Engineer: The target is calpastatin from Pseudomonadota: MSAGPGLDRFVAAQANGVYEGALAELTFGHKVRHWMWFIFPQLRGLGHSEKAQFYGLDGVAEAAACLAHPLLGPRLVACTAAIATHAGVGPVFVLGEIDALKLRSCLTLFAAVPGAPSGITATLARLYTNGPDPATLLRLAAPRSGDN

The starting minibinder, our first template, is: DEDDDEDEEEDELSYYKALLSMIKFYREKSKKPKSKIERKYAKKLKKYFDKIEKGEDIEENYKKILEIGAEQAKDLEKQ

The two are predicted to dock like this:
């Protein structure tokens, strides 16, 4: 069982039926409530808001920890599969313009994990024909100042 | 700007409009169900969707459709 020090924040955010609600809305094909930051986490530093910083992931290692997590990994895969069924209308219809950008960033980060589930890489390619999120790729390629 | 809706407030009108949009999309998609699973869940959801569209017990019926939708997602995973 692997749980990084900050992953409990996602478990807490998804508790009390929140994950099931997000999964249902994705299955229905239209987002209603606000759950993007913790259902589809992104690399820290892309957004500047308090939520963007709080739910941001530090890099590929933390994304890998999410995928290995016995609760969070399967949930990310299930939510990704659910939205993939709506490729015909596209992610902007399902999520709105801003949240469709958040999903692109999320899938780009998780696709960079060695051995990433094929559903993540396939859904990224299917939903975003212009390719992965360049801002995420740029930050993953850059030396981190905290690595000193 | 990717952070513009970070402070978006959930007001009751925006929430209800989003909910009605979801119901409209699902009903249109379900007019020609492609599987037994889709037909099953369209039948289960109908009465709760009807109540929401009438403005009756919106939050309670919303919670019910989310429970049913999560069930649908699990059944679809098994196909």
């Amino acid at each position: 069982m692997s749980a990084g020090p900050g992953l409990d924040r996602f478990v807490a955010a998804q508790a009390n039926g929140v994950y099931e609600g997000a999964l249902a809305e994705l299955t229905f094909g239209h987002k209603v409530r606000h759950w993007m930051w913790f259902i589809f986490p992104q690399l820290r530093g892309l957004g500047h808001s308090e939520k963007a910083q709080f739910y941001g992931l530090d890099g590929v290692a933390e994304a890998a920890a999410c995928l290995a997590h016995p609760l969070l990994g399967p949930r990310l895969v299930a939510c990704t599969a659910a939205i993939a069924t709506h490729a015909g209308v596209g992610p902007v219809f399902v999520l709105g313009e801003i949240d469709a950008l958040k999903l692109r960033s999320c899938l780009t980060l998780f696709a960079a994990v060695p051995g990433a589930p094929s559903g993540i890489t396939a859904t990224l390619a299917r939903l975003y024909t212009n390719g992965p999120d360049p801002a995420t790729l740029l930050r993953l390629a850059a030396p981190r100042s905290g690595d000193n | 700007d990717e952070d513009d809706d970070e402070d978006e407030e959930e007001d009751e009108l925006s929430y209800y409009k989003a909910l009605l949009s979801m119901i409209k999309f699902y009903r249109e998609k379900s007019k020609k169900p492609k599987s037994k699973i889709e037909r099953k869940y369209a039948k289960k959801l109908k009465k709760y969707f009807d109540k929401i569209e009438k403005g009756e017990d919106i939050e309670e019926n919303y919670k019910k459709i989310l429970e049913i939708g999560a069930e649908q997602a699990k059944d679809l995973e098994k196909q």

Computation supplies both the structures and every verdict on whether binding rises, falls or holds.

Good or bad for binding: E6D with F25W? The binder's loop residue E6 rests against target W37, and F25 in its first helix against target F28, G29, V89 and F93.

Analyst: Neither, by prediction, so the template stays. D6 still meets W37. W25 keeps G29, V89 and F93, and trades packing against F28 for a hydrogen bond to its backbone. This largely hydrophobic patch seems to have room for a bigger ring.

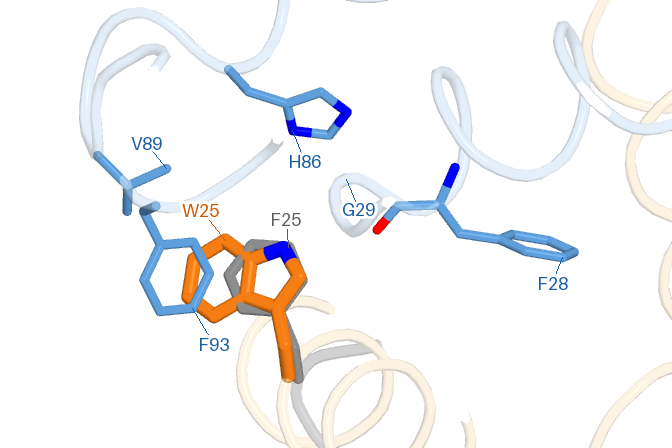
Binder F25W near target F28, G29, V89 and F93, with the old side chain gray, the new one orange and target residues blue. Each close-up shows one of several predicted models, with close polar atoms joined by dashes; the discussion ignores those that don't recur across predictions.

Engineer: If E59W and G69M were made in helix 3, would binding suffer? E59 forms a salt bridge with target R33, while G69 only grazes target A24, T27 and F28.

Analyst: Yes, severely, in the prediction, and no reliable complex emerges. Tryptophan cannot keep the salt bridge, and methionine may crowd a close approach to the target, but either could be responsible.

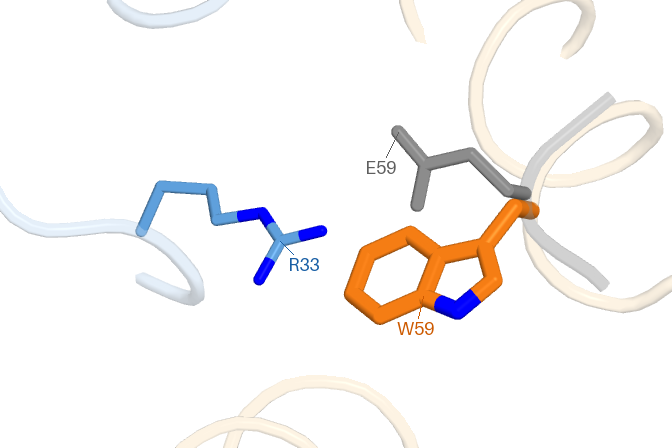
E59W beside target R33, with the mutant overlaid on the template's pose.

Engineer: Could I65L with A73V weaken the interaction? Also in helix 3, I65 touches target F28, and A73 touches target L23 and T27.

Analyst: Yes, it likely weakens it. Both new residues keep those partners, and binder Y62 adds packing against target E25. However, binder E10 loses its salt bridge to R33, L66 leaves A24 and Q72 leaves T27. The altered shapes may seat the helix less well.

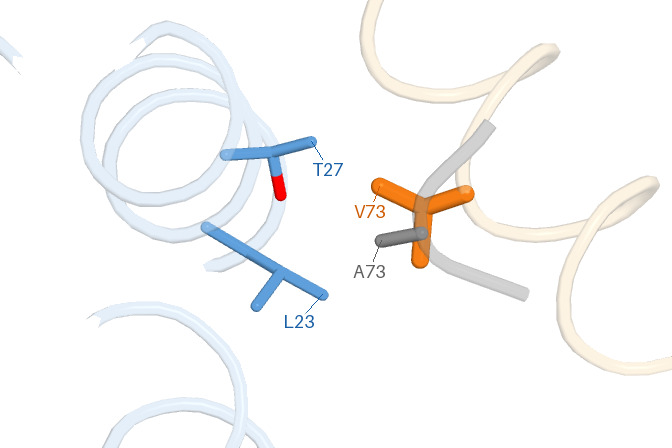
A73V with target L23 and T27.

Engineer: Assess whether the E6Q, F25S mutant is likely to gain or lose affinity. E6 lies against target W37, and F25 covers the patch around target V89 and F93.

Analyst: Likely to lose a great deal. Q6 finds no lasting partner, and S25 retains only F93. Serine probably leaves the hydrophobic patch poorly covered, though removing the loop's charge may also matter.

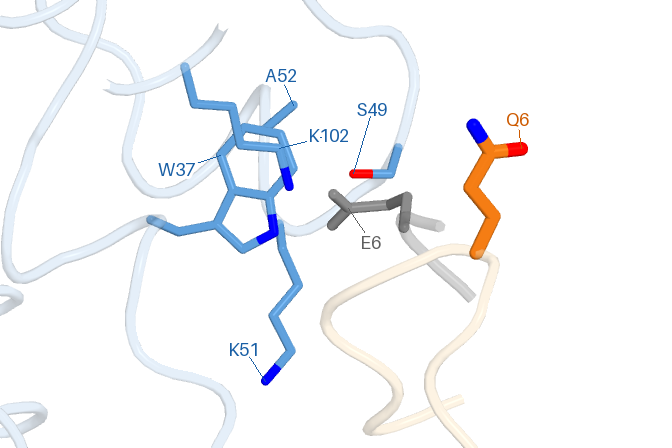
E6Q near target W37, S49, K51 and K102.

Engineer: Are D5N and A18G good or bad for binding? Loop residue D5 pairs with target K102 but sits near the like-charged D99. A18, in helix 1, contacts target V32.

Analyst: Bad, as modelled. N5 only brushes H34 and I98, and G18 hardly reaches H30 and V32. Binder E6 picks up H34, while A73 loses T27. The missing salt bridge may outweigh any relief from repulsion, but the mutations aren't separated.

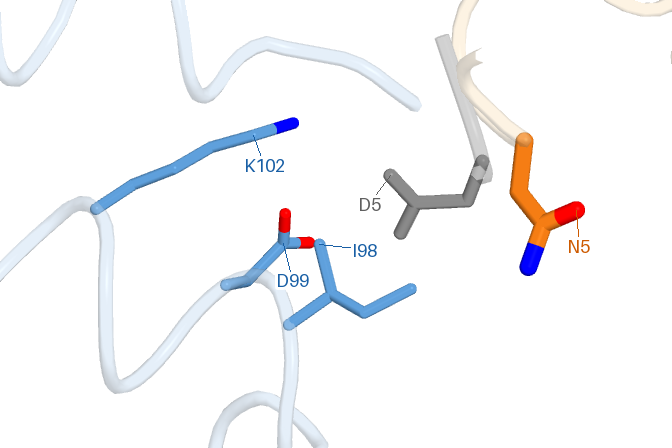
D5N near target I98, D99 and K102.

Engineer: Would binding suffer with D1E and A73R? D1, at the tip of the loop, skims target I98, and A73 sits against target L23 and T27.

Analyst: Yes, a large drop is predicted. E1 has no stable contact. R73 keeps L23 and reaches A82, but gives up T27. Since D1 touched so little, I suspect the long, charged arginine fits badly where alanine sat.

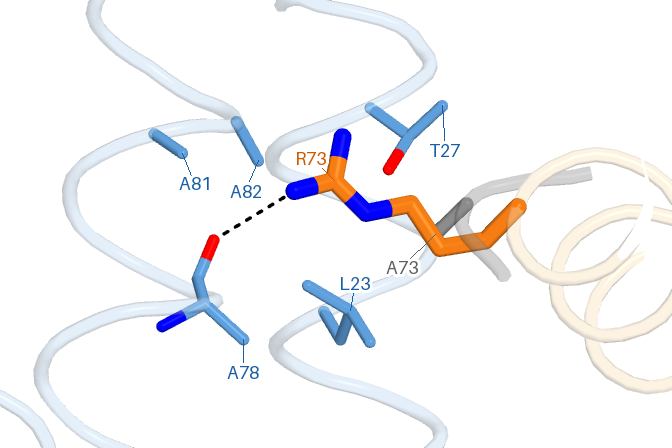
A73R among target L23, T27, A78, A81 and A82.

Engineer: Could E6L with L19M weaken the interaction? E6 leans on target W37, and L19 in helix 1 is at the fringe of target V32.

Analyst: Yes, it likely weakens it greatly, and the complex cannot be placed with confidence. Leucine may be a poor substitute for an acid near target K51 and K102, although that is only an inference and L19M could contribute.

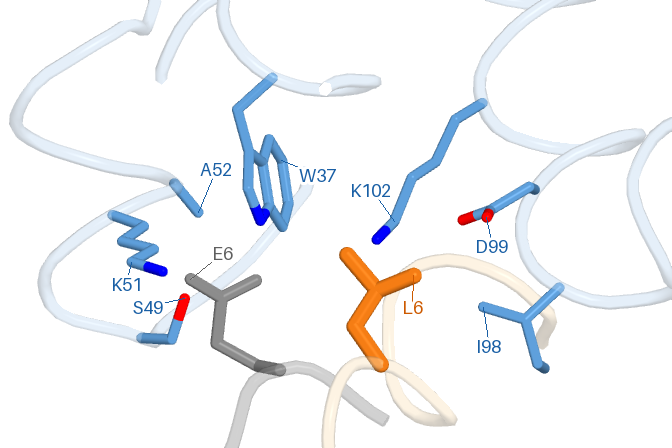
E6L near target W37, K51, D99 and K102, with the mutant superimposed on the template's pose.

Engineer: Is a mutant with E2D and S21K likely to gain or lose affinity? E2 in the loop has a glancing contact with target I98, and S21 in helix 1 meets target H30.

Analyst: Likely to gain, and it becomes the template. D2 has no persistent partner, K21 stays against H30, and the neighbouring binder M22 adds target E25. Lysine's long stem may cover the histidine better, though the contacts don't establish which mutation helps.

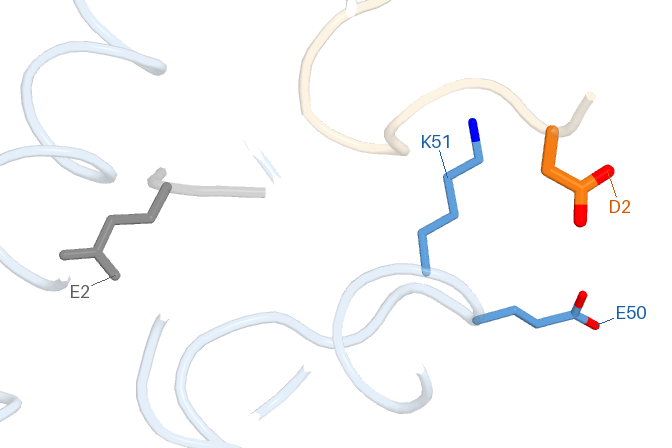
E2D near target E50 and K51, with the previous binder overlaid on the new pose.

Engineer: Good or bad for binding: Y15F and E28L in helix 1? Y15 lies across target V32 and R33, whereas binder E28 makes no regular contact.

Analyst: Neither, computationally, so we keep the template. F15 holds the same partners and L28 stays out of the interface, while binder D4 loses W37. The ring at 15 appears sufficient here without its hydroxyl.

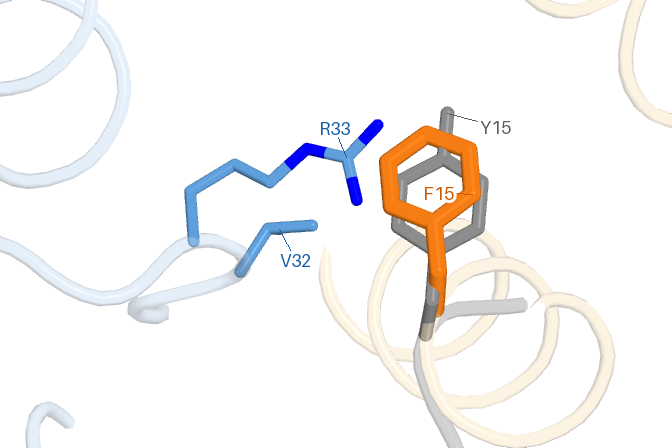
Y15F against target V32 and R33.

Engineer: If K29Y and A70G were made, would binding suffer? K29 in helix 1 just reaches target H86, and A70 in helix 3 contacts target E20.

Analyst: Yes, it is expected to fall sharply. Y29 does settle against H86, and binder E6 gains W37. But G70 leaves E20 and merely grazes A24, and binder Y62 loses V32. Glycine may cost both packing and helix stability, though the tyrosine could share the blame.

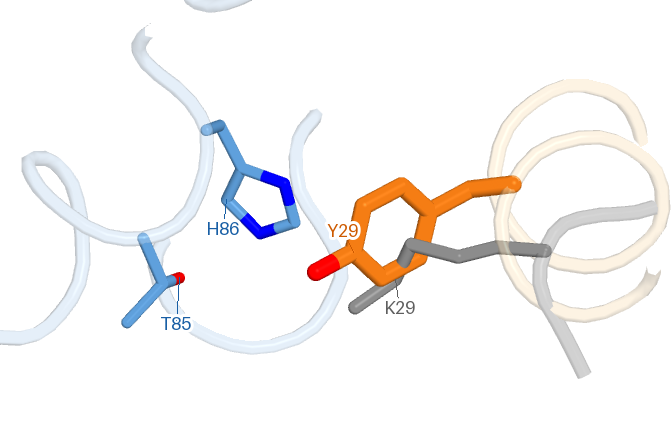
K29Y near target T85 and H86.

Engineer: Could L66V with A70V weaken the interaction? They lie a turn apart in helix 3, with L66 on target G21 and A24, and A70 on target E20.

Analyst: Unlikely; it should strengthen it, and both mutations enter the template. V66 adds E20 and V70 adds L23. Elsewhere in the binder, Y15 gains a hydrogen bond to R33, K29 gains one to the T85 backbone, and L19 meets V32, although Y62 lets go of V32. Shrinking one side chain while enlarging the other may match the target helix more evenly.

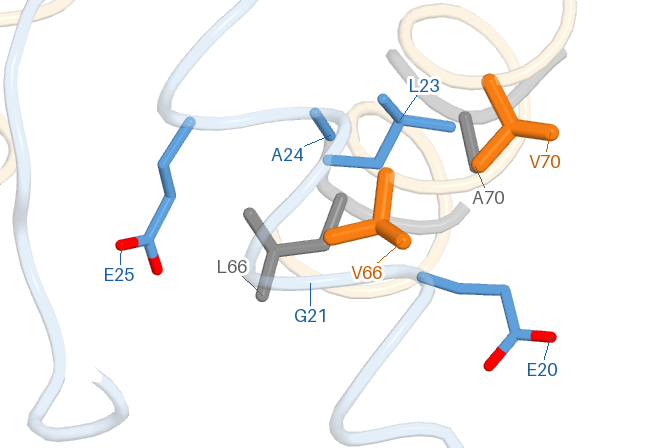
L66V and A70V along target E20, G21, L23 and A24.

Engineer: Assess whether A18G with Q72L is likely to gain or lose affinity. A18 touches target V32, and Q72 in helix 3 touches target T27.

Analyst: Likely to gain, giving a new template. L72 spans T27 and F28, while G18 has only faint contact with H30 and V32. In the binder's loop, E6 gains a salt bridge to K31 and D5 a backbone hydrogen bond to H34, though D4 nears the like-charged D99. Binder F25 loses F28, and L76 loses T85. Leucine suits an aromatic neighbour, and A18G fared poorly alongside D5N, so Q72L is the more plausible helper, but the template has changed since then.

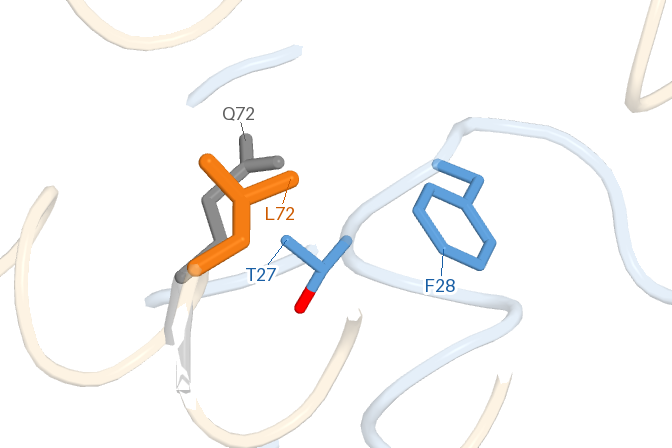
Q72L with target T27 and F28.

Engineer: Good or bad for binding: E10N with V70E? Loop residue E10 lies against target R33 and H34 and hydrogen-bonds to the H34 backbone. V70 covers target E20 and L23.

Analyst: Very bad, by prediction, with no dependable binding pose. E70 would put a negative charge beside target E20 and hydrophobic L23, a plausible cause. The shorter N10 might also miss its backbone partner.

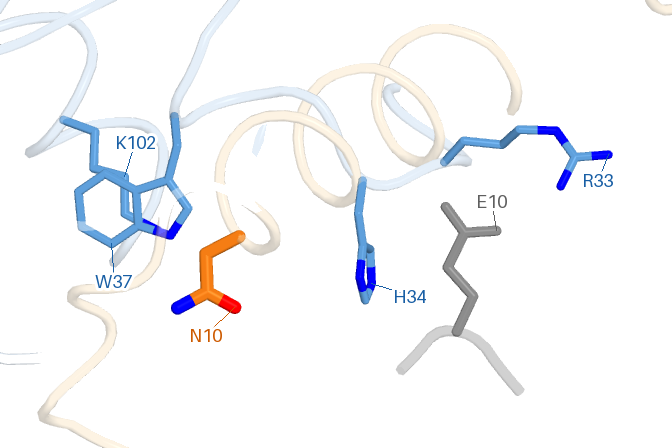
E10N near target R33, H34 and W37, with the mutant overlaid on the template's pose.

Engineer: Would E9I and E59V make binding suffer? E9 in the loop scarcely contacts target H34, and E59 has its salt bridge to target R33.

Analyst: Yes, the computed loss is large, and the pose is again uncertain. As with E59W, removing the acid coincides with a steep decline. That suggests the R33 salt bridge matters, although each mutant carries a second change.

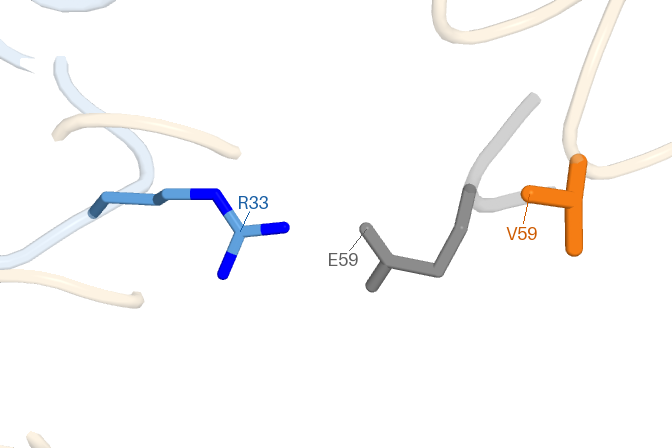
E59V beside target R33, with the mutant superimposed on the template's pose.

Engineer: Could E10L with F25I weaken the interaction? E10 has its packing and hydrogen bond at target R33 and H34, and F25 now touches target G29, V89 and F93.

Analyst: Unlikely; it should stay similar, and the template stands. L10 keeps both neighbours without the hydrogen bond. I25 retains F93 and exchanges G29 and V89 for H30. Taken with the tryptophan and serine mutants, this suggests position 25 needs hydrophobic bulk more than a ring.

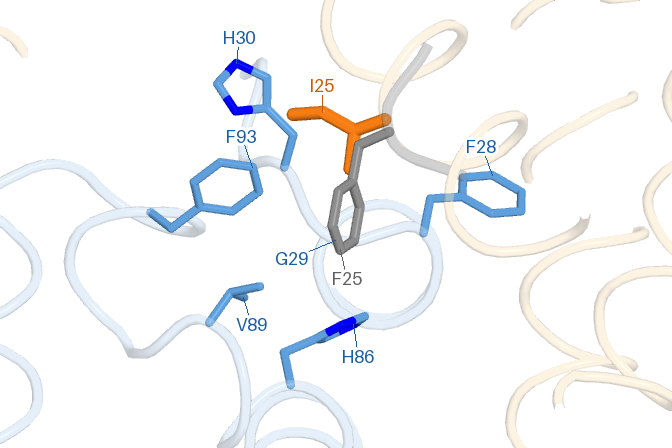
F25I among target G29, H30, V89 and F93.

Engineer: Is the E10Q, K29Q mutant likely to gain or lose affinity? E10 engages target R33 and H34. K29 rests on target H86 and hydrogen-bonds to it and to the T85 backbone.

Analyst: Likely neither; predicted affinity holds, and the template is unchanged. Q10 stays against H34 and bonds to the V32 backbone instead, while Q29 makes no lasting contact. Both the charge at 10 and the lysine's hydrogen bonds appear dispensable.

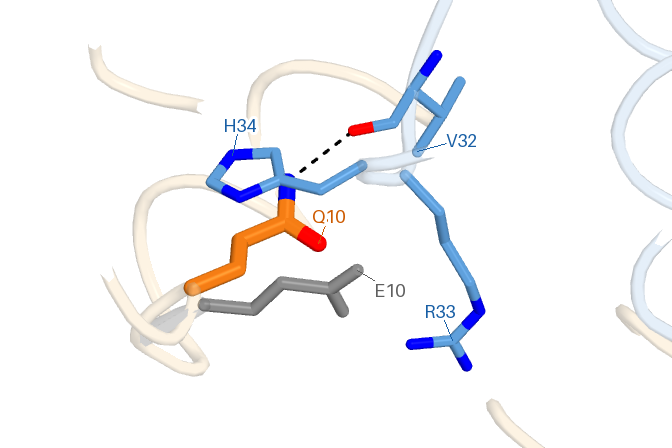
E10Q beside target V32, R33 and H34.

Engineer: Good or bad for binding: E6D with A73L? E6 now forms a salt bridge with target K31, contacts H34, M36 and W37, and hydrogen-bonds to the W35 and M36 backbone. Its own backbone bonds to K51, and the like-charged D99 is close. A73 still touches target L23 and T27.

Analyst: Very bad, as modelled, and the binder shifts position. D6 only skims H34, W37 and K51, and L73 has no stable contact. Binder Y15 and K29 lose their hydrogen bonds to R33, T85 and H86. E6D was tolerated earlier with F25W, so either glutamate's reach matters more in this template or leucine is too bulky at 73, perhaps both.

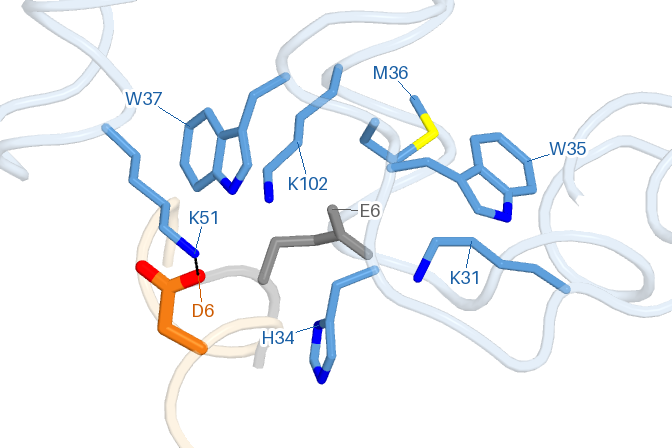
E6D near target K31, H34, W35, M36, W37 and K51.

Engineer: Which design comes out best overall?

Analyst: The template carrying E2D, A18G, S21K, L66V, A70V and Q72L. It is predicted to bind far better than the start, with a confidently modelled interface. Its sequence is: DDDDDEDEEEDELSYYKGLLKMIKFYREKSKKPKSKIERKYAKKLKKYFDKIEKGEDIEENYKKIVEIGVELAKDLEKQ

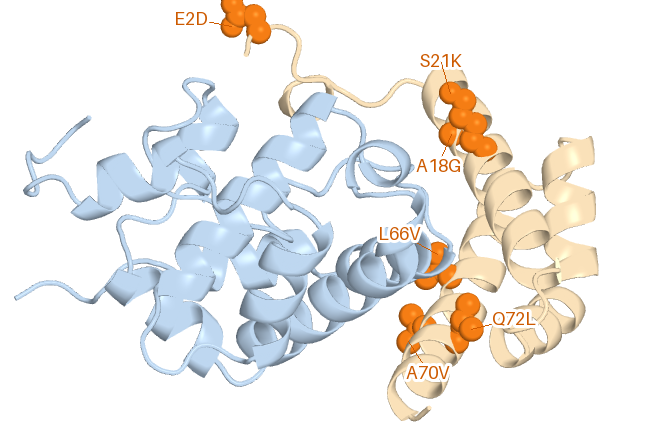
The whole final complex, with the target pale blue, the binder pale orange and side chains that differ from the start as orange spheres.

Engineer: What does this target want from a binder?

Analyst: The predictions favor compact hydrophobic residues along target E20 to F28: valines at binder 66 and 70, leucine at 72 and a small alanine at 73. Binder M22, Y26, L45 and I65 also surround target F28. Position 25 suits a sizeable hydrophobic side chain facing F93, and lysine at 21 sits against H30. Target R33 pairs with an acid at 59 and an aromatic ring at 15. In the binder's loop, glutamate at 6 is favored for reaching K31 and the W35 and M36 backbone, with a nearby aspartate meeting K102. Position 10 is more forgiving, accepting leucine or glutamine.

The predictions argue against removing the acid at 6 or 59, enlarging 73, placing serine at 25, or putting glycine or glutamate at 70. Every mutation came paired with another, so these preferences remain inferences about individual positions.